User: The target is a phytocyanin domain-containing protein from Pteridaceae: MEGGLPFLVLLLNLYVGLSAASTFKVGGDAGWALNVDMQAWADSQRFYPGDVLEFDYNKEAHDVVEVTEEGFERCTAEDAIATFRSGADRIALQTESTRYFICSVPGHCPAGMKVRIQTV

The starting nanobody, numbered sequentially, is: QVQLQESGGGLVQPGGSLRLSCAASGSISSFNVLGWYRQDPGKGRELVALIESSGTTFYAGSVKGRFTISRDNAKNTVYLEMSSLKPEDTAVYYCNAFKFLSGGGTANFWGQGTQVTVSS

Co-folded model of the target and the binder:
């Protein structure tokens, strides 16, 4: 009894502690802008529940619109789930999911201002 | 309300040059993004070039190095300088002006289009 319960409790606490949240600036140092390979940025890392996305951008030139997979593929905000335009948006990745974000300013999404985020 | 009118299209030989103009009926200085798009019959409208209020530009890969977008706020005019024209540049070219409204929402204006034909 002495070694079993304390060891199990320690392992559970250690396991839970390893899931600490991280904050990611979308697009890296360049931020949310034209001429950035957004998907290469996203694919270079892993996202877990509790992580936070930061969208930093010139709010006079861009917005951030969460869309469906179809909206992402077609670059349309007709099915917008949420719209942000503060220039410094923080979006929590609360659950395992795949989420899709575009800039809805005409031409920007087709030009590469779009990103798929998979949270595992 | 702003109206946009394109001009400068026409028939040109491969390797030739054209300058497209887009005259606005009002001030263009308040627009966040100005752009040129083109469309072949039976196809969707394709982004060619953008210029943001900051001066940042974007060009589609098929035209980069051959086309230049510019703006003259004093004349309320957007330009597309096209050089080294190819048959695949044949299309109707549309001017676009986009802005965010102070109360929320957006304004998005299109011109009527001007035909560019590059014929060997």
């Amino acid at each position: 009894m002495e070694g079993g319960l304390p060891f199990l409790v320690l392992l559970l606490n250690l396991y839970v502690g390893l899931s600490a949240a991280s904050t990611f600036k979308v697009g890296g140092d360049a931020g949310w802008a034209l001429n950035v390979d957004m998907q290469a940025w996203a694919d270079s890392q892993r996202f877990y529940p509790g992580d936070v996305l930061e969208f930093d951008y010139n709010k006079e030139a861009h917005d951030v619109v969460e869309v469906t997979e179809e909206g992402f593929e077609r670059c349309t905000a007709e099915d917008a789930i949420a719209t942000f335009r503060s220039g410094a948006d923080r979006i929590a990745l609360q659950t395992e999911s795949t989420r899709y974000f575009i800039c809805s300013v005409p031409g920007h999404c087709p030009a590469g201002m779009k990103v798929r985020i998979q949270t595992v | 309300q702003v109206q946009l009118q394109e001009s400068g299209g026409g028939l040109v030989q491969p390797g030739g040059s054209l300058r497209l103009s887009c005259a606005a009926s009002g001030s263009i200085s308040s627009f966040n993004v100005l752009g040129w798009y083109r469309q072949d019959p039976g196809k969707g409208r394709e982004l060619v070039a953008l210029i943001e209020s900051s001066g940042t530009t974007f060009y589609a890969g098929s035209v980069k190095g051959r086309f230049t977008i510019s703006r003259d706020n004093a004349k309320n005019t957007v330009y597309l300088e096209m050089s080294s024209l190819k048959p695949e540049d044949t299309a109707v070219y549309y001017c676009n002006a986009f802005k965010f409204l102070s109360g929320g929402g957006t304004a998005n204006f299109w011109g009527q289009g001007t035909q560019v034909t590059v014929s060997s």

Model: All structures and binding effects discussed here are computed predictions, not experimental measurements.

User: What does p.Phe58Tyr/p.Phe98Leu do to the nanobody?

Model: It is predicted to diminish binding sharply. In the starting design, Phe58 in CDR2 rests against target Leu34, Asn35 and Ala111, while Phe98 in CDR3 covers target Val105 and Pro106. The variant has no reliable modelled placement, so neither the added hydroxyl nor the lost ring can be singled out. The starting design remains the template.

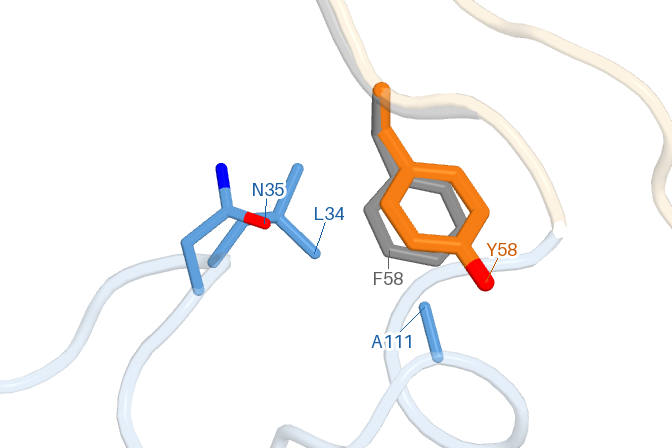
The p.Phe58Tyr site, overlaid on the earlier pose near target Leu34, Asn35 and Ala111, with the old side chain gray, the new one orange and target residues blue. The close-ups each come from a single predicted structure, whose polar contacts are dashed; the text follows the consensus of the predictions, so the two can differ.

User: How about p.Val33Ser/p.Phe58Leu?

Model: This is a predicted loss. Val33 in CDR1 lies against target Val105, which serine only grazes, and Leu58 keeps just Leu34 of phenylalanine's three target partners. Reduced nonpolar contact at either position could be responsible. Both mutations are dropped.

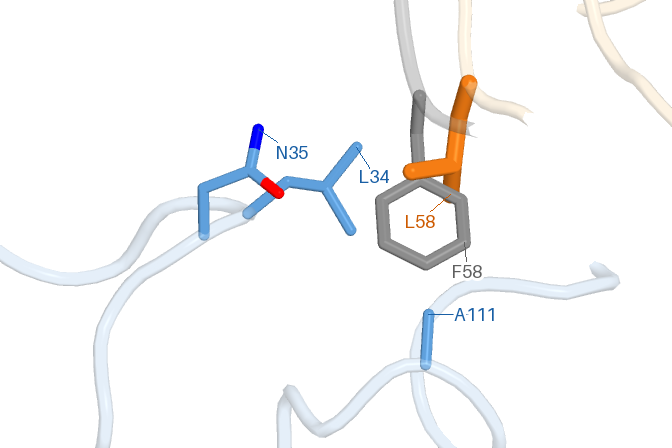
The p.Phe58Leu site with target Leu34, Asn35 and Ala111.

User: What happens with p.Asn32Tyr/p.Phe100Trp?

Model: The pair is predicted to boost binding and becomes the template. In CDR1, Tyr32 still touches target Glu60 but gives up asparagine's hydrogen bonds to it. In CDR3, Trp100 keeps phenylalanine's contacts with target Glu60, Asp63, Arg85 and Val105, though not His62. The binder's Leu47 and Leu50 also gain contacts. Tryptophan's broad ring may suit this partly charged surface, but this variant alone cannot divide the credit.

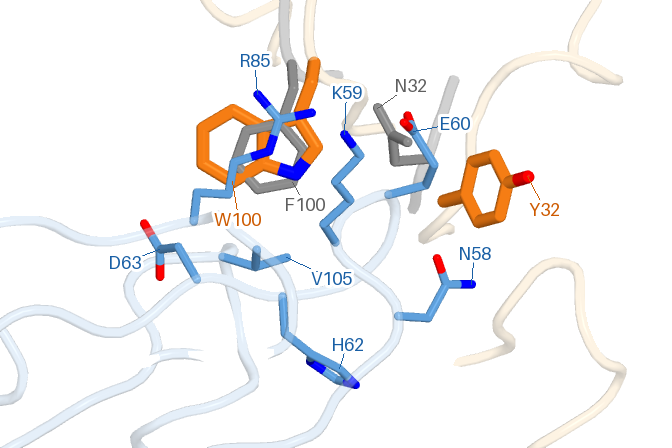
The p.Asn32Tyr/p.Phe100Trp sites with target Glu60, His62, Asp63, Arg85 and Val105.

User: And p.Phe98His/p.Trp100Phe on that template?

Model: The result is a predicted loss, so the template stands. His98 still meets target Val105 and Pro106, and Phe100 reaches all of tryptophan's partners plus target His62. The contacts offer little explanation, although both rings are smaller and histidine is more polar.

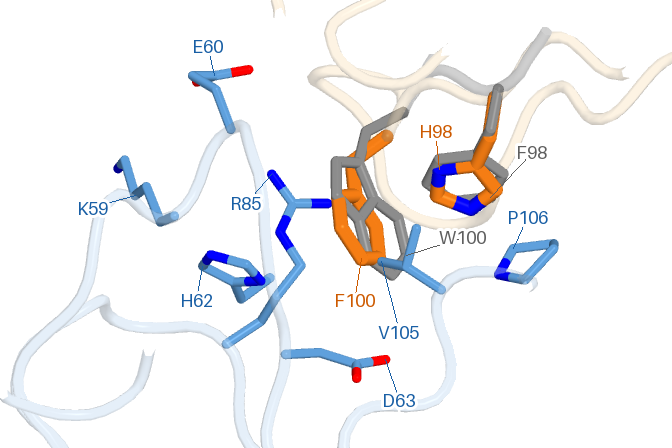
The p.Phe98His/p.Trp100Phe sites with target Glu60, His62, Asp63, Arg85, Val105 and Pro106.

User: What about p.Trp100Phe alone?

Model: It too is predicted to diminish binding. Phenylalanine trades target Glu60 for His62, and the binder's framework Leu47 loses target Ala111. This isolates an advantage for tryptophan, plausibly its larger surface, and suggests that it contributes to the earlier gain. Trp100 stays.

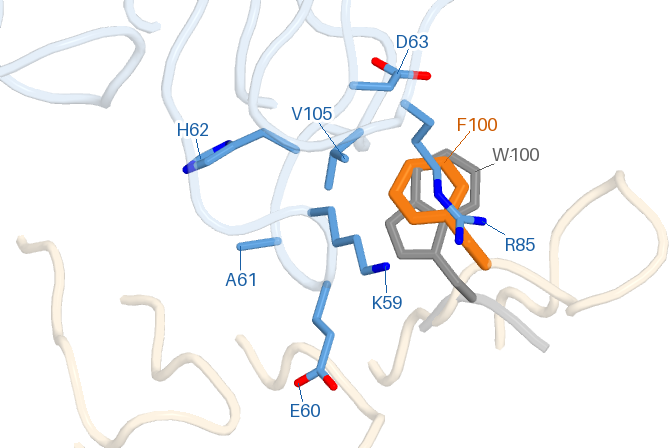
The p.Trp100Phe site with target Glu60, His62, Asp63, Arg85 and Val105.

User: How does p.Glu52Asp fare?

Model: A loss is predicted. Glu52 in CDR2 leans on target Leu34, whereas aspartate finds no lasting partner. The charge is the same and the side chain is one carbon shorter, so reach probably matters. Glu52 is kept.

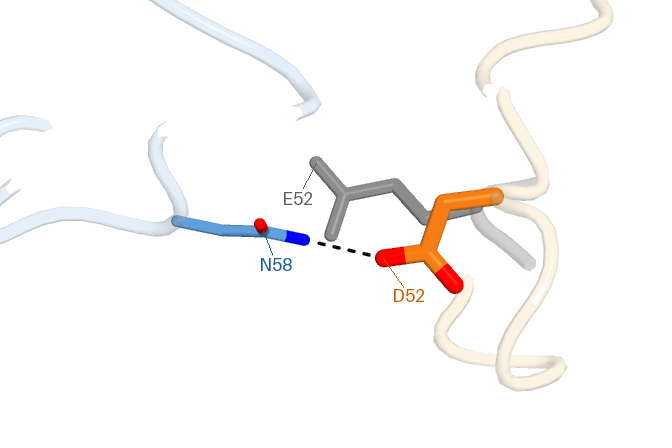
The p.Glu52Asp site near target Asn58, with the old binder overlaid on the new pose.

User: What follows from p.Phe98Val?

Model: It is predicted to diminish binding and is set aside. Valine retains target Pro106 but no longer reaches Val105. The binder's framework Tyr37 also loses its hydrogen bond to the target's Pro106 backbone, and new hydrogen bonds elsewhere do not appear to compensate. A small hydrophobic side chain seems unable to replace the ring.

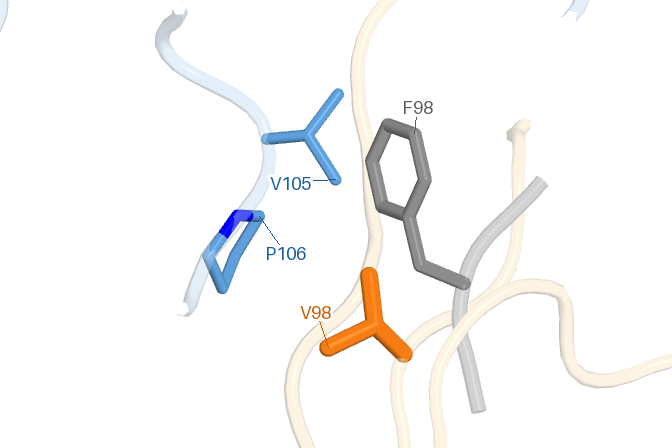
The p.Phe98Val site with target Val105 and Pro106.

User: And p.Phe98Lys?

Model: That brings a large predicted loss, with no dependable model of the complex. Lysine would put a charge where phenylalanine covers the nonpolar target residues Val105 and Pro106, which is probably costly. Phe98 stays.

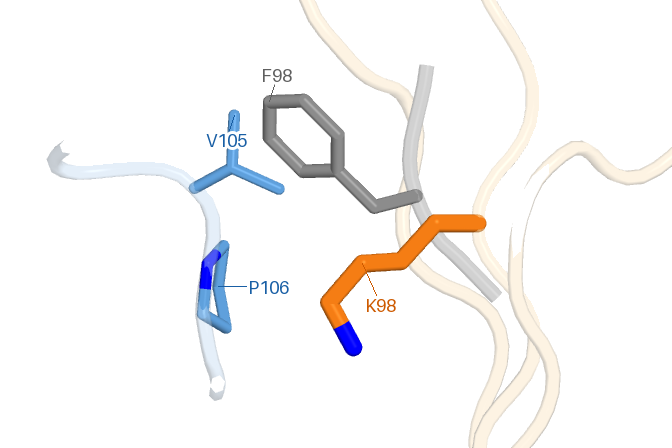
The p.Phe98Lys site with target Val105 and Pro106.

User: What does p.Leu50Val/p.Phe98Glu do?

Model: It is predicted to diminish binding greatly, leaving the template unchanged. Leu50 in CDR2 touches target Leu34 and Gly107, but the variant's position is too uncertain to assign new contacts. A charge at 98 is again suspect, although the shorter Val50 may contribute.

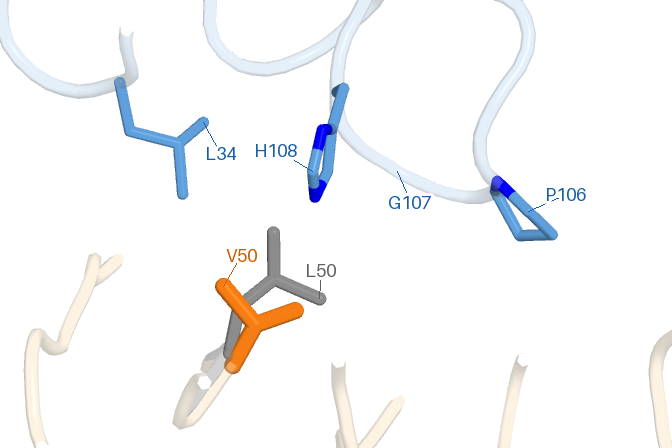
The p.Leu50Val site, overlaid on the earlier pose near target Leu34, Pro106, Gly107 and His108.

User: How about p.Tyr32Phe/p.Phe98Tyr?

Model: This pair is a predicted loss and is not retained. The ring at 32 moves from target Glu60 to Ala61, Val105 and His108, while the binder's Val33 loses Val105. Tyr98 preserves both of phenylalanine's contacts, but the binder's Tyr37 loses its bond to the target's Pro106 backbone. Either the rearranged CDR1 or the new hydroxyl beside a nonpolar patch could be the cause.

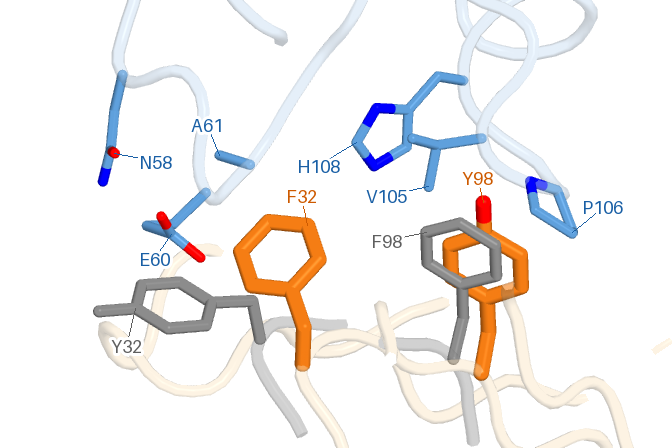
The p.Tyr32Phe/p.Phe98Tyr sites with target Glu60, Ala61, Val105, Pro106 and His108.

User: What is the effect of p.Phe58Asn/p.Asn96Val?

Model: The predicted loss is large. In the template, Phe58 contacts target Ala111, and Asn96 in CDR3 just brushes target Pro106. The variant cannot be placed with confidence, so the effects of removing a ring and replacing a polar side chain remain entangled. Neither mutation is kept.

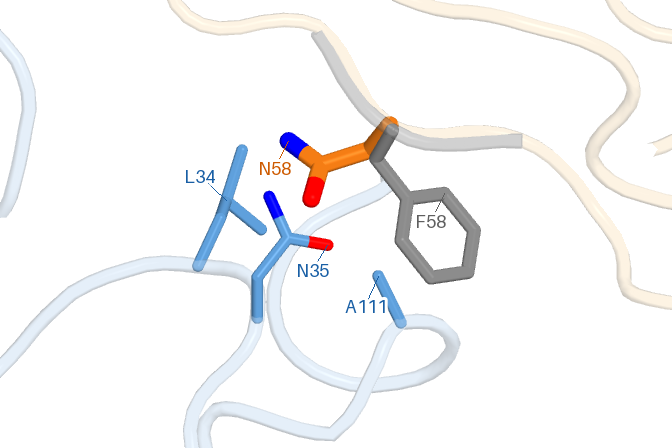
The p.Phe58Asn site, overlaid on the earlier pose near target Leu34, Asn35 and Ala111.

User: And p.Tyr32Arg/p.Phe58Met?

Model: Predicted binding is essentially unchanged, and the template stays. In place of tyrosine's contact with target Glu60, Arg32 hydrogen-bonds to the backbone of Glu60 and Ala61 and touches Ala61 and Val105. Met58 meets target Gly107 instead of Ala111. The whole binder shifts, and its Tyr37 loses both bonds to the target backbone, so gains and losses may cancel.

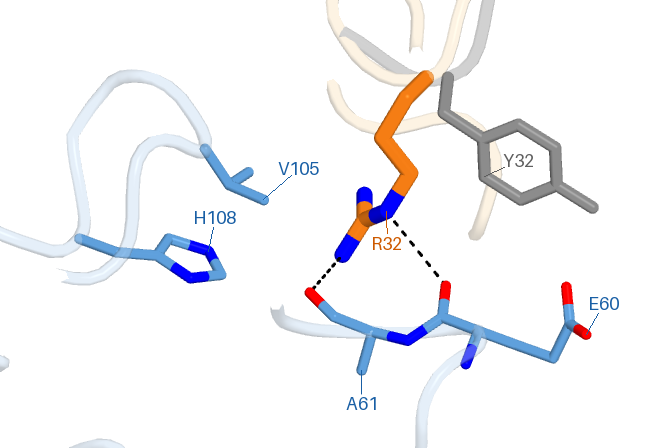
The p.Tyr32Arg site near target Glu60, Ala61, Val105 and His108, with the old binder overlaid on the new pose.

User: What happens with p.Trp100Leu?

Model: It is predicted to diminish binding substantially. Leucine touches target His62 and Val105 but gives up Glu60, Asp63 and Arg85. Hydrophobicity alone seems insufficient here, where a wide, flat ring can span several side chains. Trp100 remains.

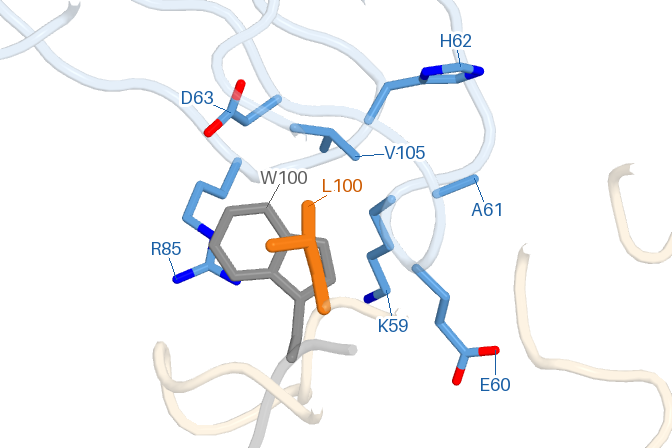
The p.Trp100Leu site with target Glu60, His62, Asp63, Arg85 and Val105.

User: How does p.Val33Gly turn out?

Model: A large loss is predicted, and no trustworthy binding arrangement emerges. The template's Val33 sits against target Val105 and His108. Glycine removes that side chain and may also loosen CDR1, so valine is retained.

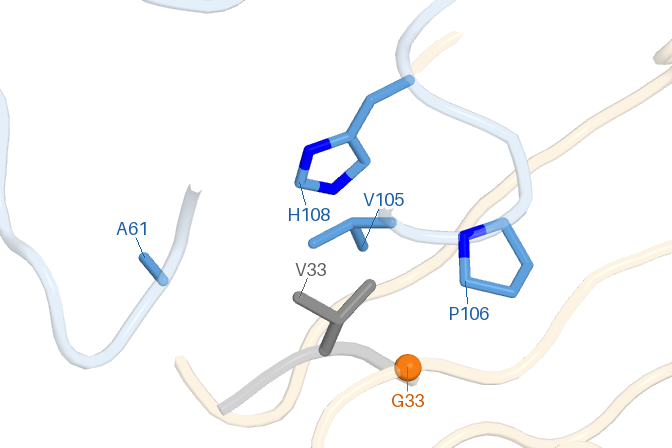
The p.Val33Gly site with target Ala61, Val105, Pro106 and His108.

User: What about p.Glu52Ser?

Model: This is a large predicted loss, and the binder's placement is unresolved. Serine lacks both the charge of Glu52 and the length that brings it to target Leu34. Together with the aspartate result, this suggests that a short side chain serves poorly here. Glu52 stays.

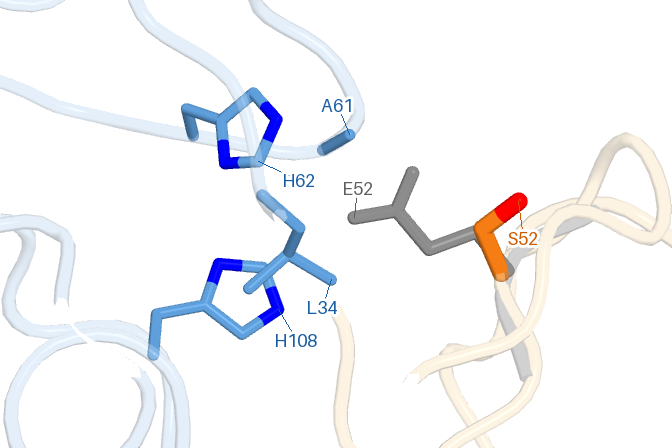
The p.Glu52Ser site, overlaid on the earlier pose near target Leu34, Ala61, His62 and His108.

User: And p.Leu50Ile/p.Phe98Ala?

Model: The combination is predicted to diminish binding markedly and is dropped. Ile50 preserves leucine's contacts with target Leu34 and Gly107. Ala98 keeps only target Pro106, losing Val105, and the binder's Tyr37 loses its bond to the Pro106 backbone. The resemblance to the Val98 variant points toward the missing ring, without clearing isoleucine.

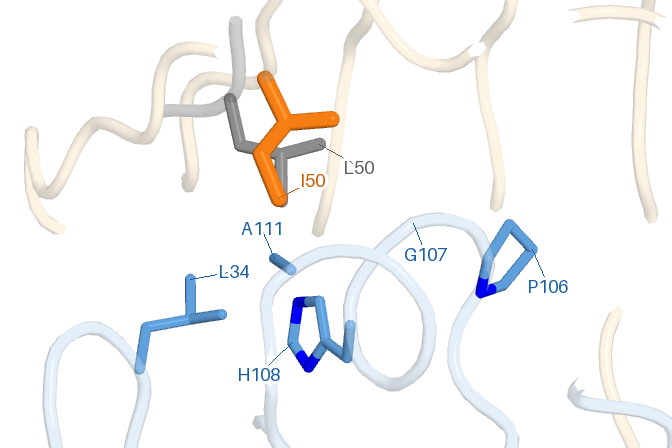
The p.Leu50Ile site with target Leu34, Pro106, Gly107, His108 and Ala111.

User: What does p.Trp100Gln do?

Model: It gives a large predicted loss. Glutamine hydrogen-bonds to the backbone of target His62 but surrenders all of tryptophan's packing against Glu60, Asp63, Arg85 and Val105. Even with new bonds from the binder's Tyr32 and Gly104, polar contacts apparently cannot replace that surface. The template stands.

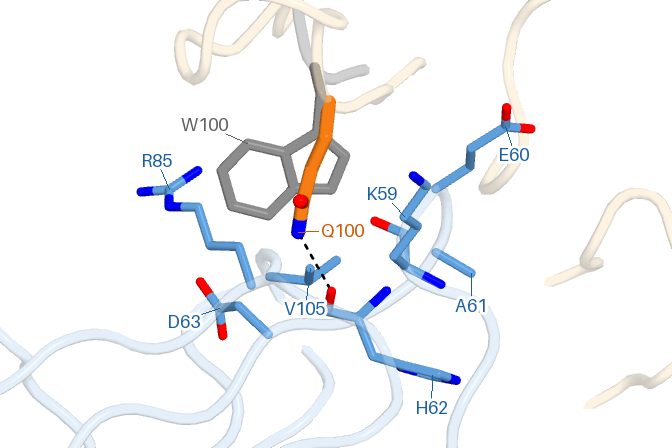
The p.Trp100Gln site with target Glu60, His62, Asp63, Arg85 and Val105.

User: And p.Trp100Asn?

Model: It is likewise predicted to diminish binding strongly, so Trp100 is kept. Asn100 forms hydrogen bonds with the target backbone at Lys59, Glu60 and His62 and still touches Glu60 and Arg85. However, it loses Asp63 and Val105, while the binder's Val33, Leu47 and Leu50 each lose a contact. Coverage seems to matter more here than added hydrogen bonds.

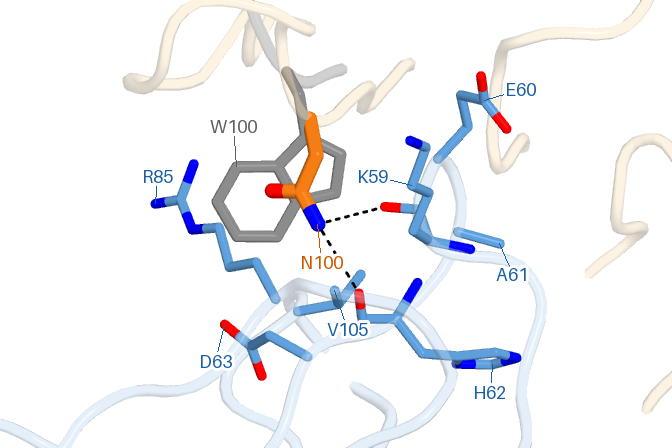
The p.Trp100Asn site with target Lys59, Glu60, His62, Asp63, Arg85 and Val105.

User: What is the effect of p.Tyr32Val?

Model: It is predicted to boost binding greatly and becomes the template. Valine nestles against target Ala61, whereas tyrosine lies on Glu60. The binder's Trp100 gains a hydrogen bond to the Glu60 backbone, and its Glu52 gains one to target His108, although Tyr37 loses its Pro106 bond and Leu50 loses Leu34. A compact side chain may let CDR1 settle more comfortably. Both new bonds also occur in variants with predicted losses, so they cannot explain the gain alone.

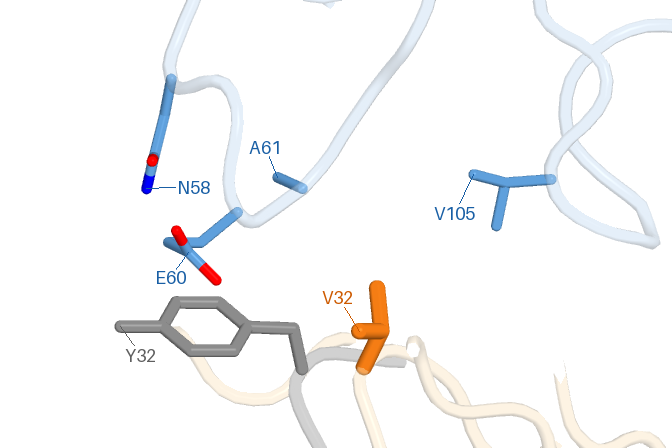
The p.Tyr32Val site with target Asn58, Glu60, Ala61 and Val105.

User: Which design is best overall, and what does this target want from a binder?

Model: The best carries p.Asn32Val/p.Phe100Trp, with a confidently modelled interface and a large predicted gain over the start: QVQLQESGGGLVQPGGSLRLSCAASGSISSFVVLGWYRQDPGKGRELVALIESSGTTFYAGSVKGRFTISRDNAKNTVYLEMSSLKPEDTAVYYCNAFKWLSGGGTANFWGQGTQVTVSS

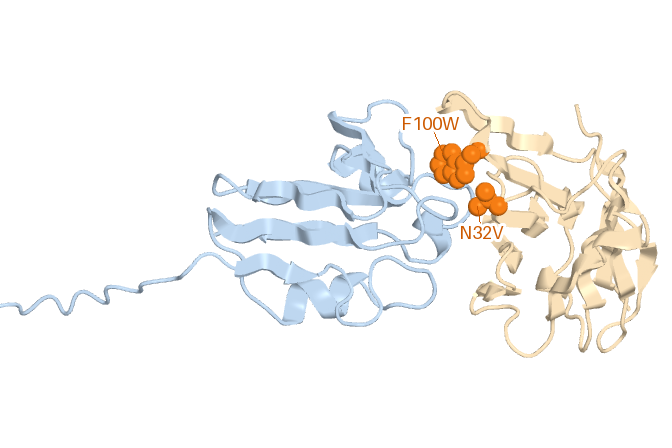
The whole final complex, with the target pale blue, the binder pale orange and the side chains changed by p.Asn32Val/p.Phe100Trp as orange spheres.

The predictions favor two aromatic anchors in CDR3: tryptophan at 100, spread across target Glu60, Asp63, Arg85 and Val105, and phenylalanine at 98, over target Val105 and Pro106. In CDR1 they favor compact hydrophobic side chains, with Val32 against target Ala61 and Val33 against Val105. In CDR2 they favor glutamate at 52, long enough to reach target Leu34 and His108.

The binder's Leu50 and Phe58 add contacts with target Gly107 and Ala111, respectively, though their replacements appear only in paired mutations and their requirements are less certain. Framework Tyr37 and Leu47, never varied, support the same stretch of the target.

The predictions disfavor charged or small side chains at 98, shorter ones at 52, glycine at 33, and trading the broad ring at 100 for a smaller group, even one that makes more hydrogen bonds.